# Editing a minibinder against a Eubacterium oxidoreductase protein

The target is an oxidoreductase molybdopterin-binding domain-containing protein from Eubacterium, possibly a single domain of it.

Target sequence: MKIKTEDVSGAGLTTVCASFKKSRQAPENRKYTGVSFKRLAEYTGHSLSQESICVFKASDGFSIALTGEEAMDTEQCFIAVSEAGEALTLEAGKPYCMMLMLRDATSQRWCRYLDEVDIRE

Starting minibinder, 83 residues: GFEEAKERFLQAQLEMNPSKPTYLRIVRQALAAVREMLAIVDSGEAKAAARAGGAEGVRNLKSLHEHLEDQEEYFEVAEEENQ

Computed backbone of the complex, before any changes:
């Protein structure tokens, strides 16, 4: 499943506040605009089960593997297209998405530069 | 070689879940693979940079290395606090 900012925007944007916290740094609250992963999957015609394995892959190869249960939790797994009012863009100005885990105590499971989700049954 | 290290990284990628007790071990496995790929690129071995995906691929590999080091550092602190 390719993750495109056009699809996130088409699925119906909402804004959330989340606490960005890197290791050994003070938390920083920021606003993020995007959509839950569950809604994005529905909008793009992808099916999930609670037992699925969803691998959220960044363009650099970093990844986070979630169960379908966590990935479908609309209060947890969120796909953002903007941060602090600014569109998420690479140095070349190309837009990208980021996956947030909204209820995690840290941002260690967040996936910046999100490019693709590999859904395995 | 480069391709063998890449395969080891891809296998680790399937298990990159910080909620699992094995996560630090998986991060370390992924780090070892990425470091081997970078070492091969840095050695100047012919075609190594092209196998990494050219200049962009090498930049991505370095970015990935930094990501994994951040993960290792964070979860090592948690391990130290349990001593």

The site centers on a target strand running from Gly61 to Thr67, which includes the nonpolar Phe62, Ile64 and Ala65. Around it, target loops supply charged and polar residues, among them Lys22, Ser23, Arg24, Asp60, Gln108 and Arg109. The starting binder meets this surface with helix 1, the loop after it, and helix 4. All structures and binding outcomes here are computed, not measured.

## 1. Asn17→Asp

The edit is predicted to be damaging relative to the starting design. Binder Asn17, in the loop after helix 1, rests against target Ala65 and hydrogen-bonds to its backbone. Aspartate lacks the amide's hydrogen-bond donor, which may matter in this arrangement, but the variant cannot be placed reliably enough to tell.

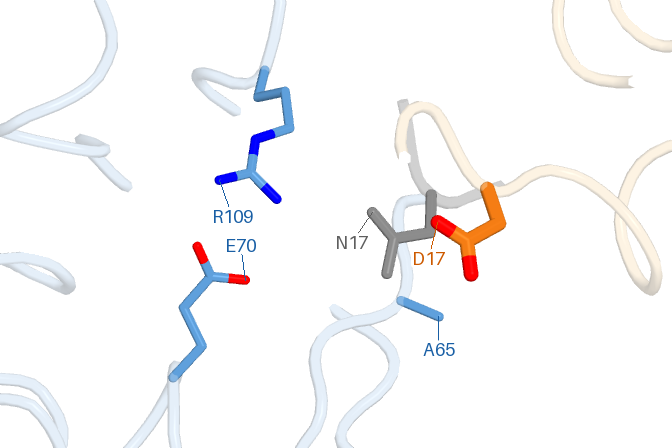
Asn17→Asp, with the old side chain in gray, the new one in orange, and target Ala65, Glu70 and Arg109 in blue. These views use one predicted model apiece and draw its polar contacts as dashes; the discussion ignores those that don't recur across predictions.

## 2. His67→Arg

Predicted affinity increases greatly, and this variant becomes the running best. On binder helix 4, histidine hydrogen-bonds to target Asp60 and touches target Phe62. Arginine keeps the Phe62 contact, forms a salt bridge with Asp60 and hydrogen-bonds to the backbone of target Arg112. Its reach and positive charge probably suit this acidic spot.

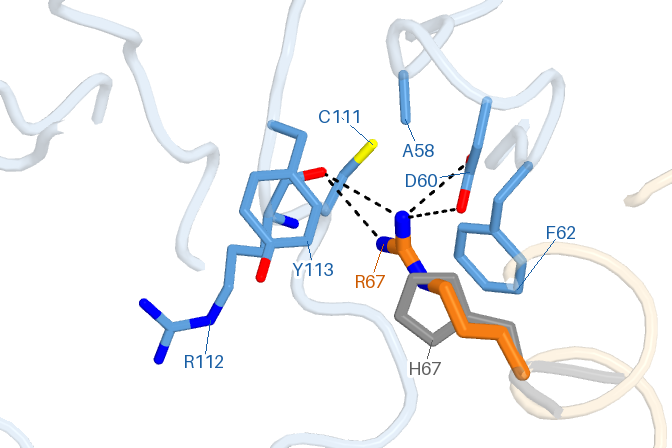
His67→Arg among target Asp60, Phe62, Arg112 and Tyr113.

## 3. Arg51→Lys

The calculation strongly disfavors this edit. Neither side chain, on binder helix 3, makes a lasting target contact, so local contacts do not explain the result. The binder shifts, losing hydrogen bonds from its Gln13 and Met16 to the target strand's backbone, while Gln13 moves over to target Ser63.

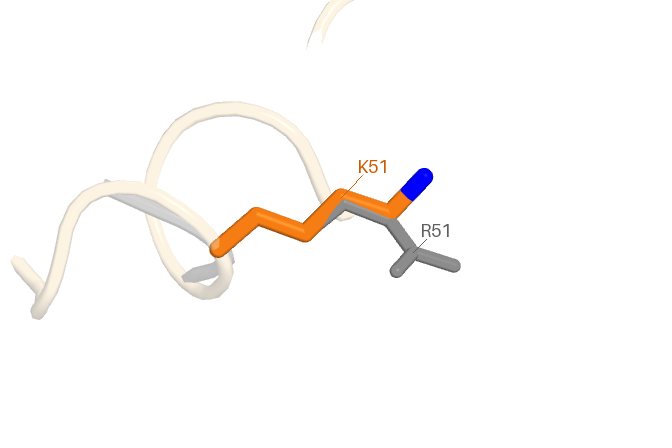
Arg51→Lys, with the old binder overlaid on the new pose and no target residue close enough to draw.

## 4. Asp70→His

This variant is inferior to the running best by the score. Asp70, on binder helix 4, only grazes target Ser23 and Gln108, and histidine finds no consistent partner. The binder shifts as in the preceding variant, and the lost backbone hydrogen bond between its Met16 and target Ala65 may contribute.

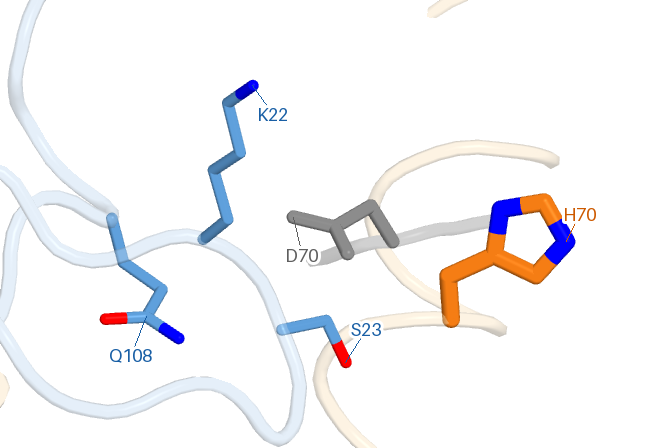
Asp70→His beside target Lys22, Ser23 and Gln108.

## 5. Pro18→Asp

The edit is expected to reduce affinity sharply. In the binder loop, Pro18 sits against target Ile64 and Arg109, whereas the aspartate variant has no dependable placement. Proline's rigidity and nonpolar ring may be worth more here than a possible charge pair with Arg109.

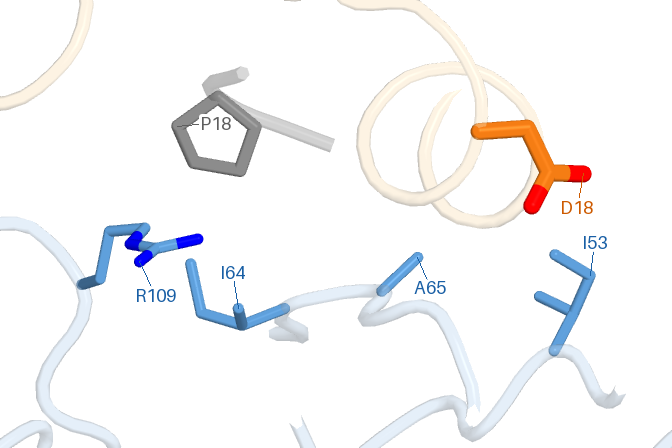
Pro18→Asp overlaid on the earlier pose, with target Ile53, Ile64, Ala65 and Arg109.

## 6. Leu68→Ser

Predicted affinity decreases steeply. Leu68, on binder helix 4, lies against target Phe62; with serine, the modelled complex is uncertain. A small polar side chain is probably a poor neighbor for the aromatic ring and may also support the helix less well.

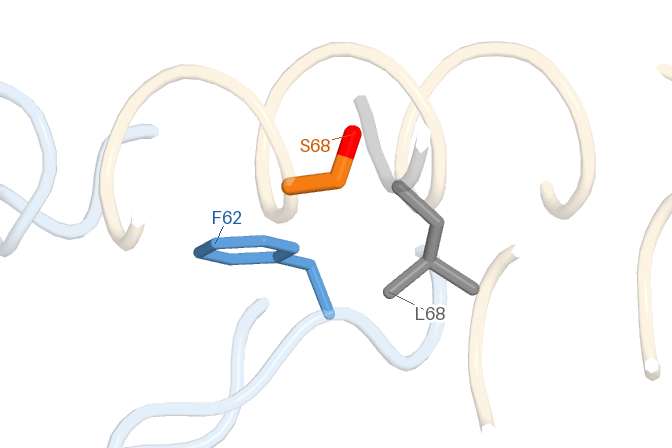
Leu68→Ser overlaid on the earlier pose, next to target Phe62.

## 7. Arg67→Asn

This change is predicted to be highly damaging. Binder Arg67 links target Asp60, Phe62 and the Arg112 backbone, and no convincing arrangement emerges with asparagine. Though able to form hydrogen bonds, asparagine is neutral and likely too short to span these partners.

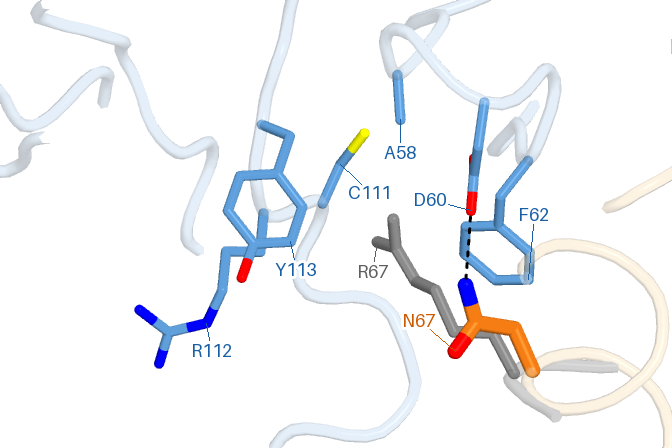
Arg67→Asn with target Asp60, Phe62 and Arg112.

## 8. Asn17→Leu

By the score, the variant is far inferior. Leucine keeps the binder loop's contact with target Ala65 and adds target Leu66, but binder Gln71 loses a hydrogen bond to target Gln108. The added nonpolar contact may come at the expense of the fit along helix 4.

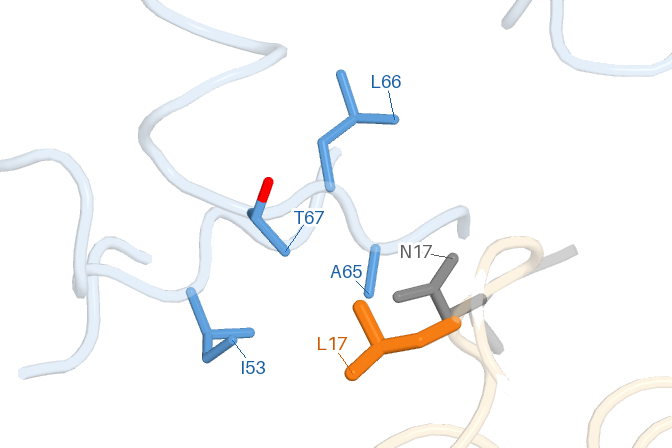
Asn17→Leu near target Ile53, Ala65, Leu66 and Thr67.

## 9. Arg67→Phe

A large decrease in predicted affinity follows. Phenylalanine could in principle stack on target Phe62, but it cannot reproduce the binder arginine's salt bridge or backbone hydrogen bond, and the variant's position is unresolved. Together with the asparagine result, this suggests that the position needs both length and polar groups.

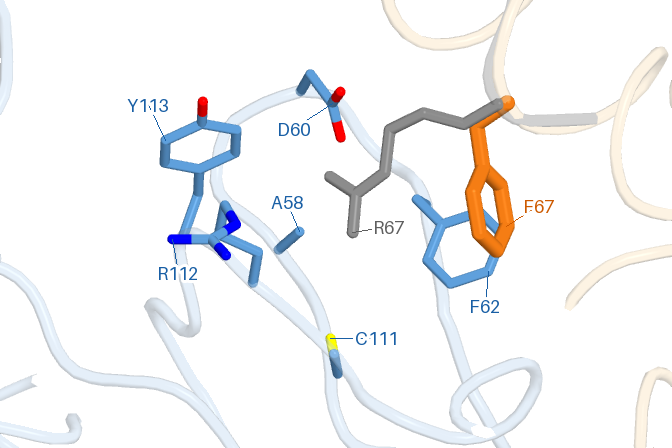
Arg67→Phe overlaid on the earlier pose, with target Asp60, Phe62 and Arg112.

## 10. Asn17→Asp

The calculation strongly favors the edit, and the running best now carries Asn17→Asp + His67→Arg. Binder Asn17 touches target Ala65, while Asp17 has no lasting contact. The binder repositions, releasing its Met16 and Pro18 from target Ala65 and Ile64. Its Lys6 now hydrogen-bonds to target Ser63 and the Gly61 backbone.

The benefit probably comes from this new seating of helix 1 along the target strand. The same edit is disfavored in the starting design, so its predicted effect depends on the residue at binder position 67.

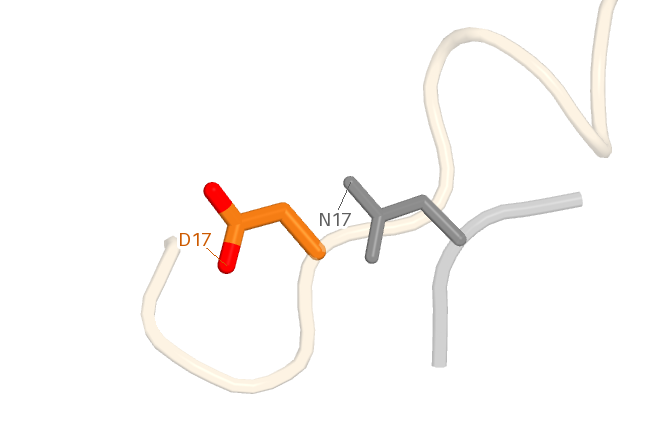
Asn17→Asp, with the old binder overlaid on the new pose and no target residue within drawing range.

## 11. Asn60→Asp

The edit is predicted to be tolerated, but it is not carried forward. On binder helix 4, either residue contacts target Asp60. Neither the pairing of like charges nor the loss of binder Arg67's hydrogen bond to the target Gln108 backbone has an evident net cost.

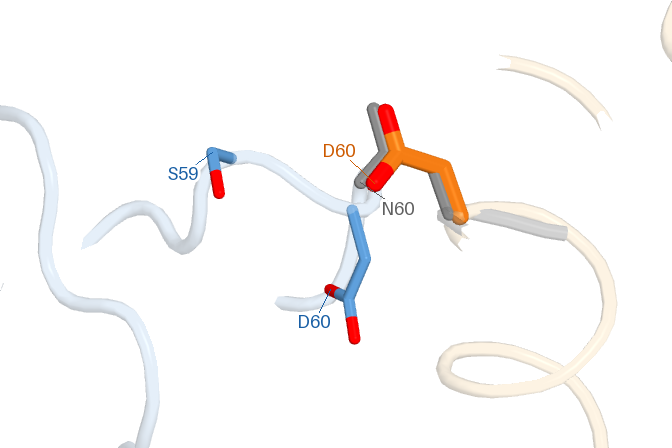
Binder Asn60→Asp opposite target Ser59 and Asp60.

## 12. Leu68→Val

Predicted affinity is essentially unchanged, and leucine stays. Valine gives up regular contact with target Phe62, while binder Gln13 and Leu64 pick up target Arg109 and Gly61, respectively. Nonpolar character may matter more here than reaching the ring, although the comparison with serine involves an earlier design.

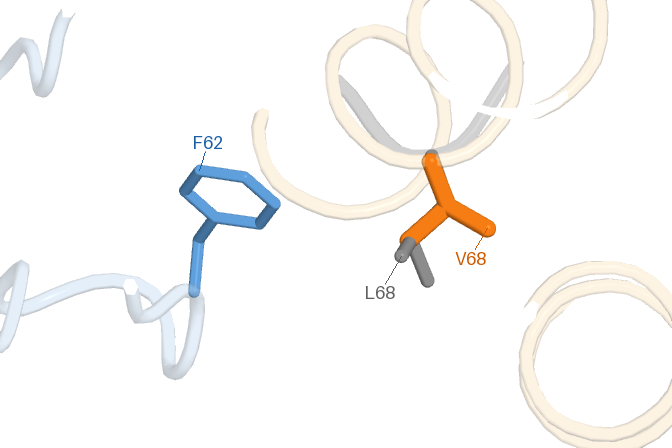
Leu68→Val beside target Phe62.

## 13. Glu73→Thr

This edit is expected to reduce affinity substantially. Glu73, on binder helix 4, leans on target Ser23, a contact threonine does not maintain. The binder slides toward its earlier arrangement, regaining the bond from its Met16 to target Ala65 and losing its Lys6 hydrogen bonds. Threonine's short, branched side chain may both limit reach and weaken the helix.

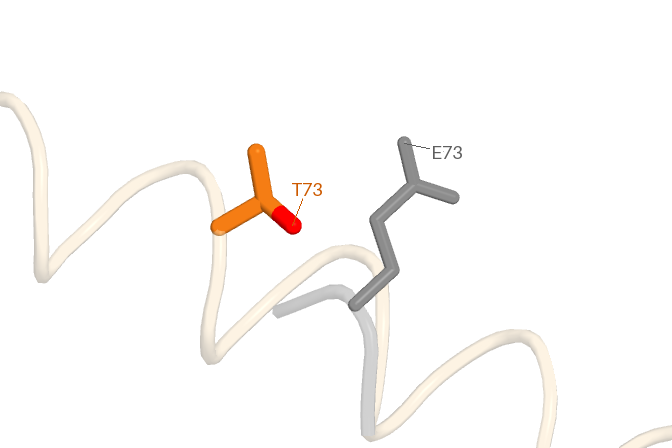
Edit Glu73→Thr, with the old binder overlaid on the new pose and no target residue near enough to show.

## 14. Val77→Glu

The variant is heavily disfavored by the calculation. Val77, late in binder helix 4, rests on target Arg24. Glutamate might seem a natural partner for arginine, yet it yields no trustworthy complex. Valine may instead suit the nonpolar stretch of the arginine side chain.

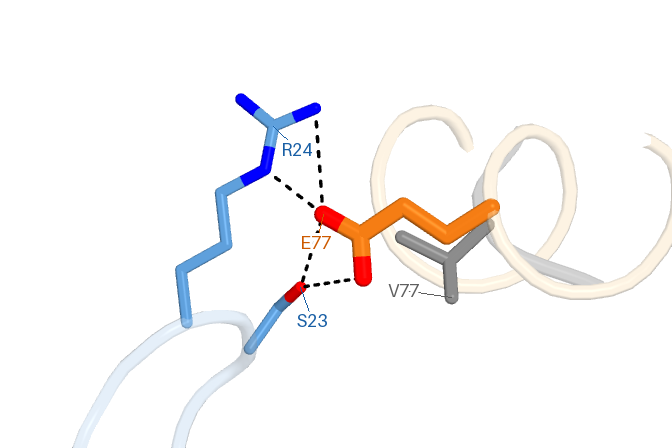
Val77→Glu alongside target Ser23 and Arg24.

## 15. Leu10→His

Predicted affinity decreases markedly. Leu10, on binder helix 1, covers target Ser63, Ile64 and Ala65. Histidine holds none of these contacts, and the binder adopts a different pose. A flat, polar ring seems a poor substitute for an aliphatic anchor on this strand.

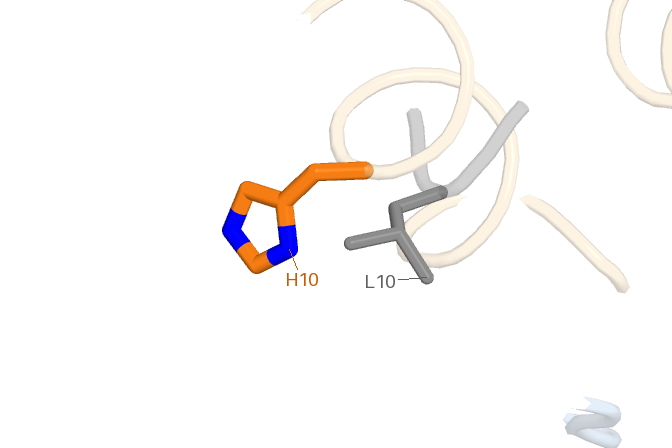
Leu10→His, with the old binder superimposed on the new pose and no target residue close enough to draw.

## 16. Gln13→Leu

The score is about level with the running best, which keeps glutamine. On binder helix 1, Gln13 only brushes target Ile64, Gln108 and Arg109. Leucine settles against Ile64, but binder Phe9 loses that same partner and binder Arg67 loses its bond to the Gln108 backbone. Gain and losses plausibly cancel.

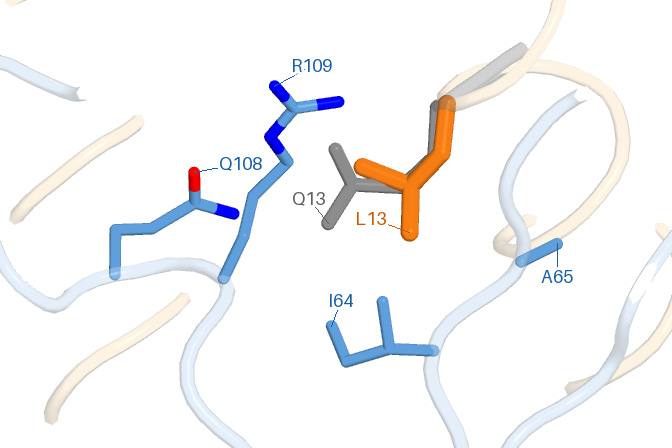
Gln13→Leu among target Ile64, Ala65, Gln108 and Arg109.

## 17. Leu14→Ser

The edit is predicted to be severely damaging. Leu14, on binder helix 1, meets a nonpolar patch of target Ile53, Ala65 and Leu66, which serine fails to engage. The binder shifts and loses its Lys6 hydrogen bonds, and a restored salt bridge from its Arg67 to target Asp60 apparently cannot compensate.

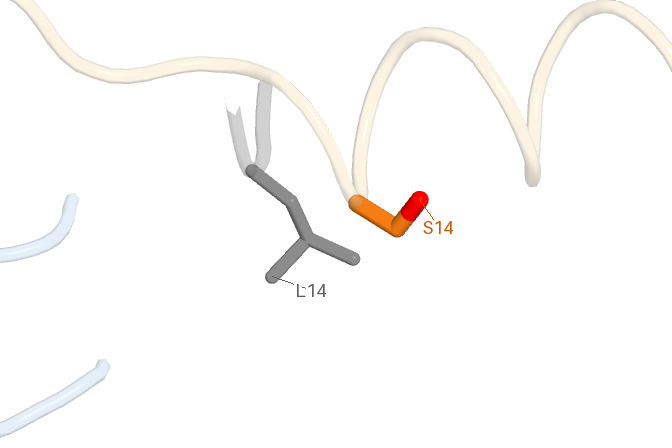
Leu14→Ser, with the old binder overlaid on the new pose and no target residue in drawing range.

## 18. Tyr74→Thr

This variant is much inferior by the score. Tyr74, on binder helix 4, lies across target Thr106 and Gln108, while the threonine variant cannot be positioned with confidence. The broad ring probably covers this target loop in a way a short side chain cannot.

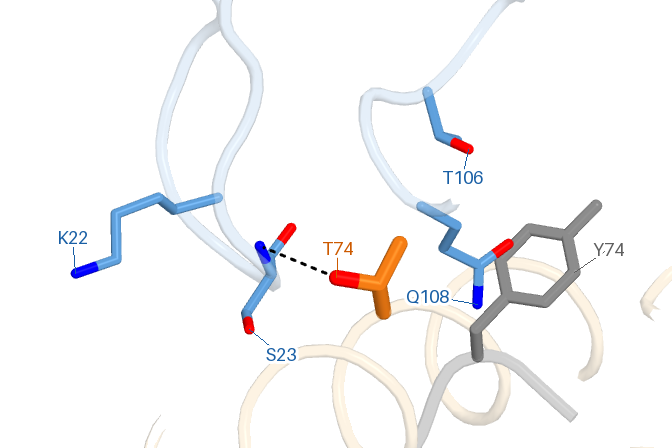
Tyr74→Thr with target Lys22, Ser23, Thr106 and Gln108.

## 19. Glu73→Leu

The change is predicted to be tolerated, and the running best keeps glutamate. Leucine preserves the binder's contact with target Ser23 and also reaches target Arg24. Set against threonine, this suggests that the position needs length or helix compatibility more than negative charge.

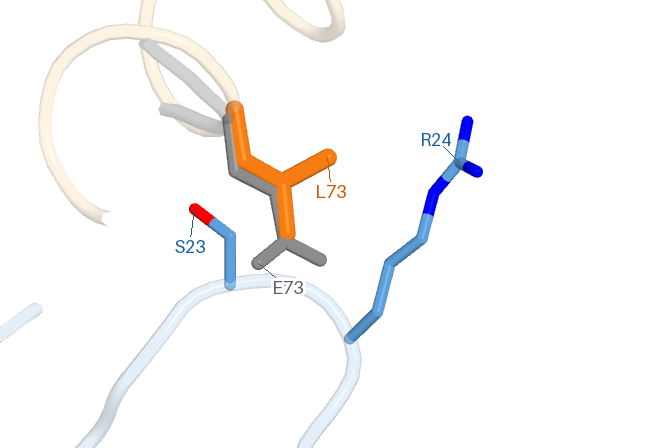
Glu73→Leu next to target Ser23 and Arg24.

## The final design and what the target wants

The overall best is Asn17→Asp + His67→Arg, from variant 10, with predicted affinity far above that of the starting design and a confidently modelled interface.

Final sequence: GFEEAKERFLQAQLEMDPSKPTYLRIVRQALAAVREMLAIVDSGEAKAAARAGGAEGVRNLKSLHERLEDQEEYFEVAEEENQ

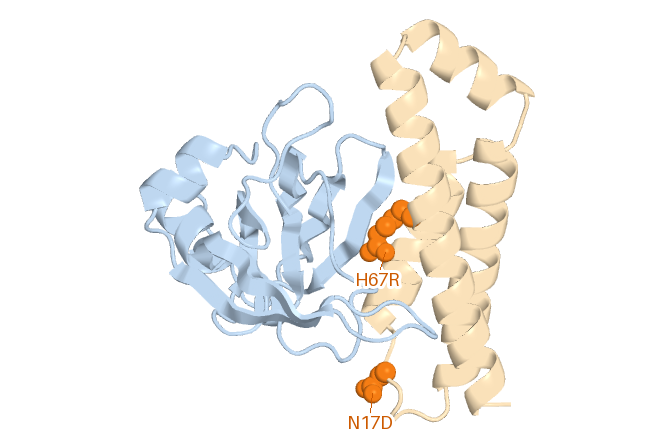
The final complex, with the target in pale blue, the binder in pale orange, and the Asn17→Asp + His67→Arg side chains as orange spheres.

Along the target strand, the predictions favor aliphatic side chains from helix 1: binder Leu10 over target Ser63 to Ala65, and binder Leu14 on target Ile53, Ala65 and Leu66. Binder Lys6 adds hydrogen bonds and binder Glu7 pairs with target Arg120, though neither is tested by an edit. Aspartate is favored at binder position 17 when Arg67 is present, apparently by reseating the helix.

On helix 4, they favor arginine at 67 over histidine, asparagine or phenylalanine. In the final model it lies against target Phe62 and hydrogen-bonds to the backbones of target Gln108 and Trp110, without its earlier salt bridge. They also favor a nonpolar residue at binder position 68, a longer, helix-compatible one at 73, tyrosine at 74 and valine at 77. Binder positions 13 and 60 each tolerate the one alternative tried.

The calculations disfavor polar replacements for binder Leu10, Leu14 and Leu68, threonine at 73 or 74, and acids at 18 or 77, even beside a target arginine. In the earlier pose they also disfavor binder Leu17, Lys51 and His70, so a position with little target contact is not necessarily free to change.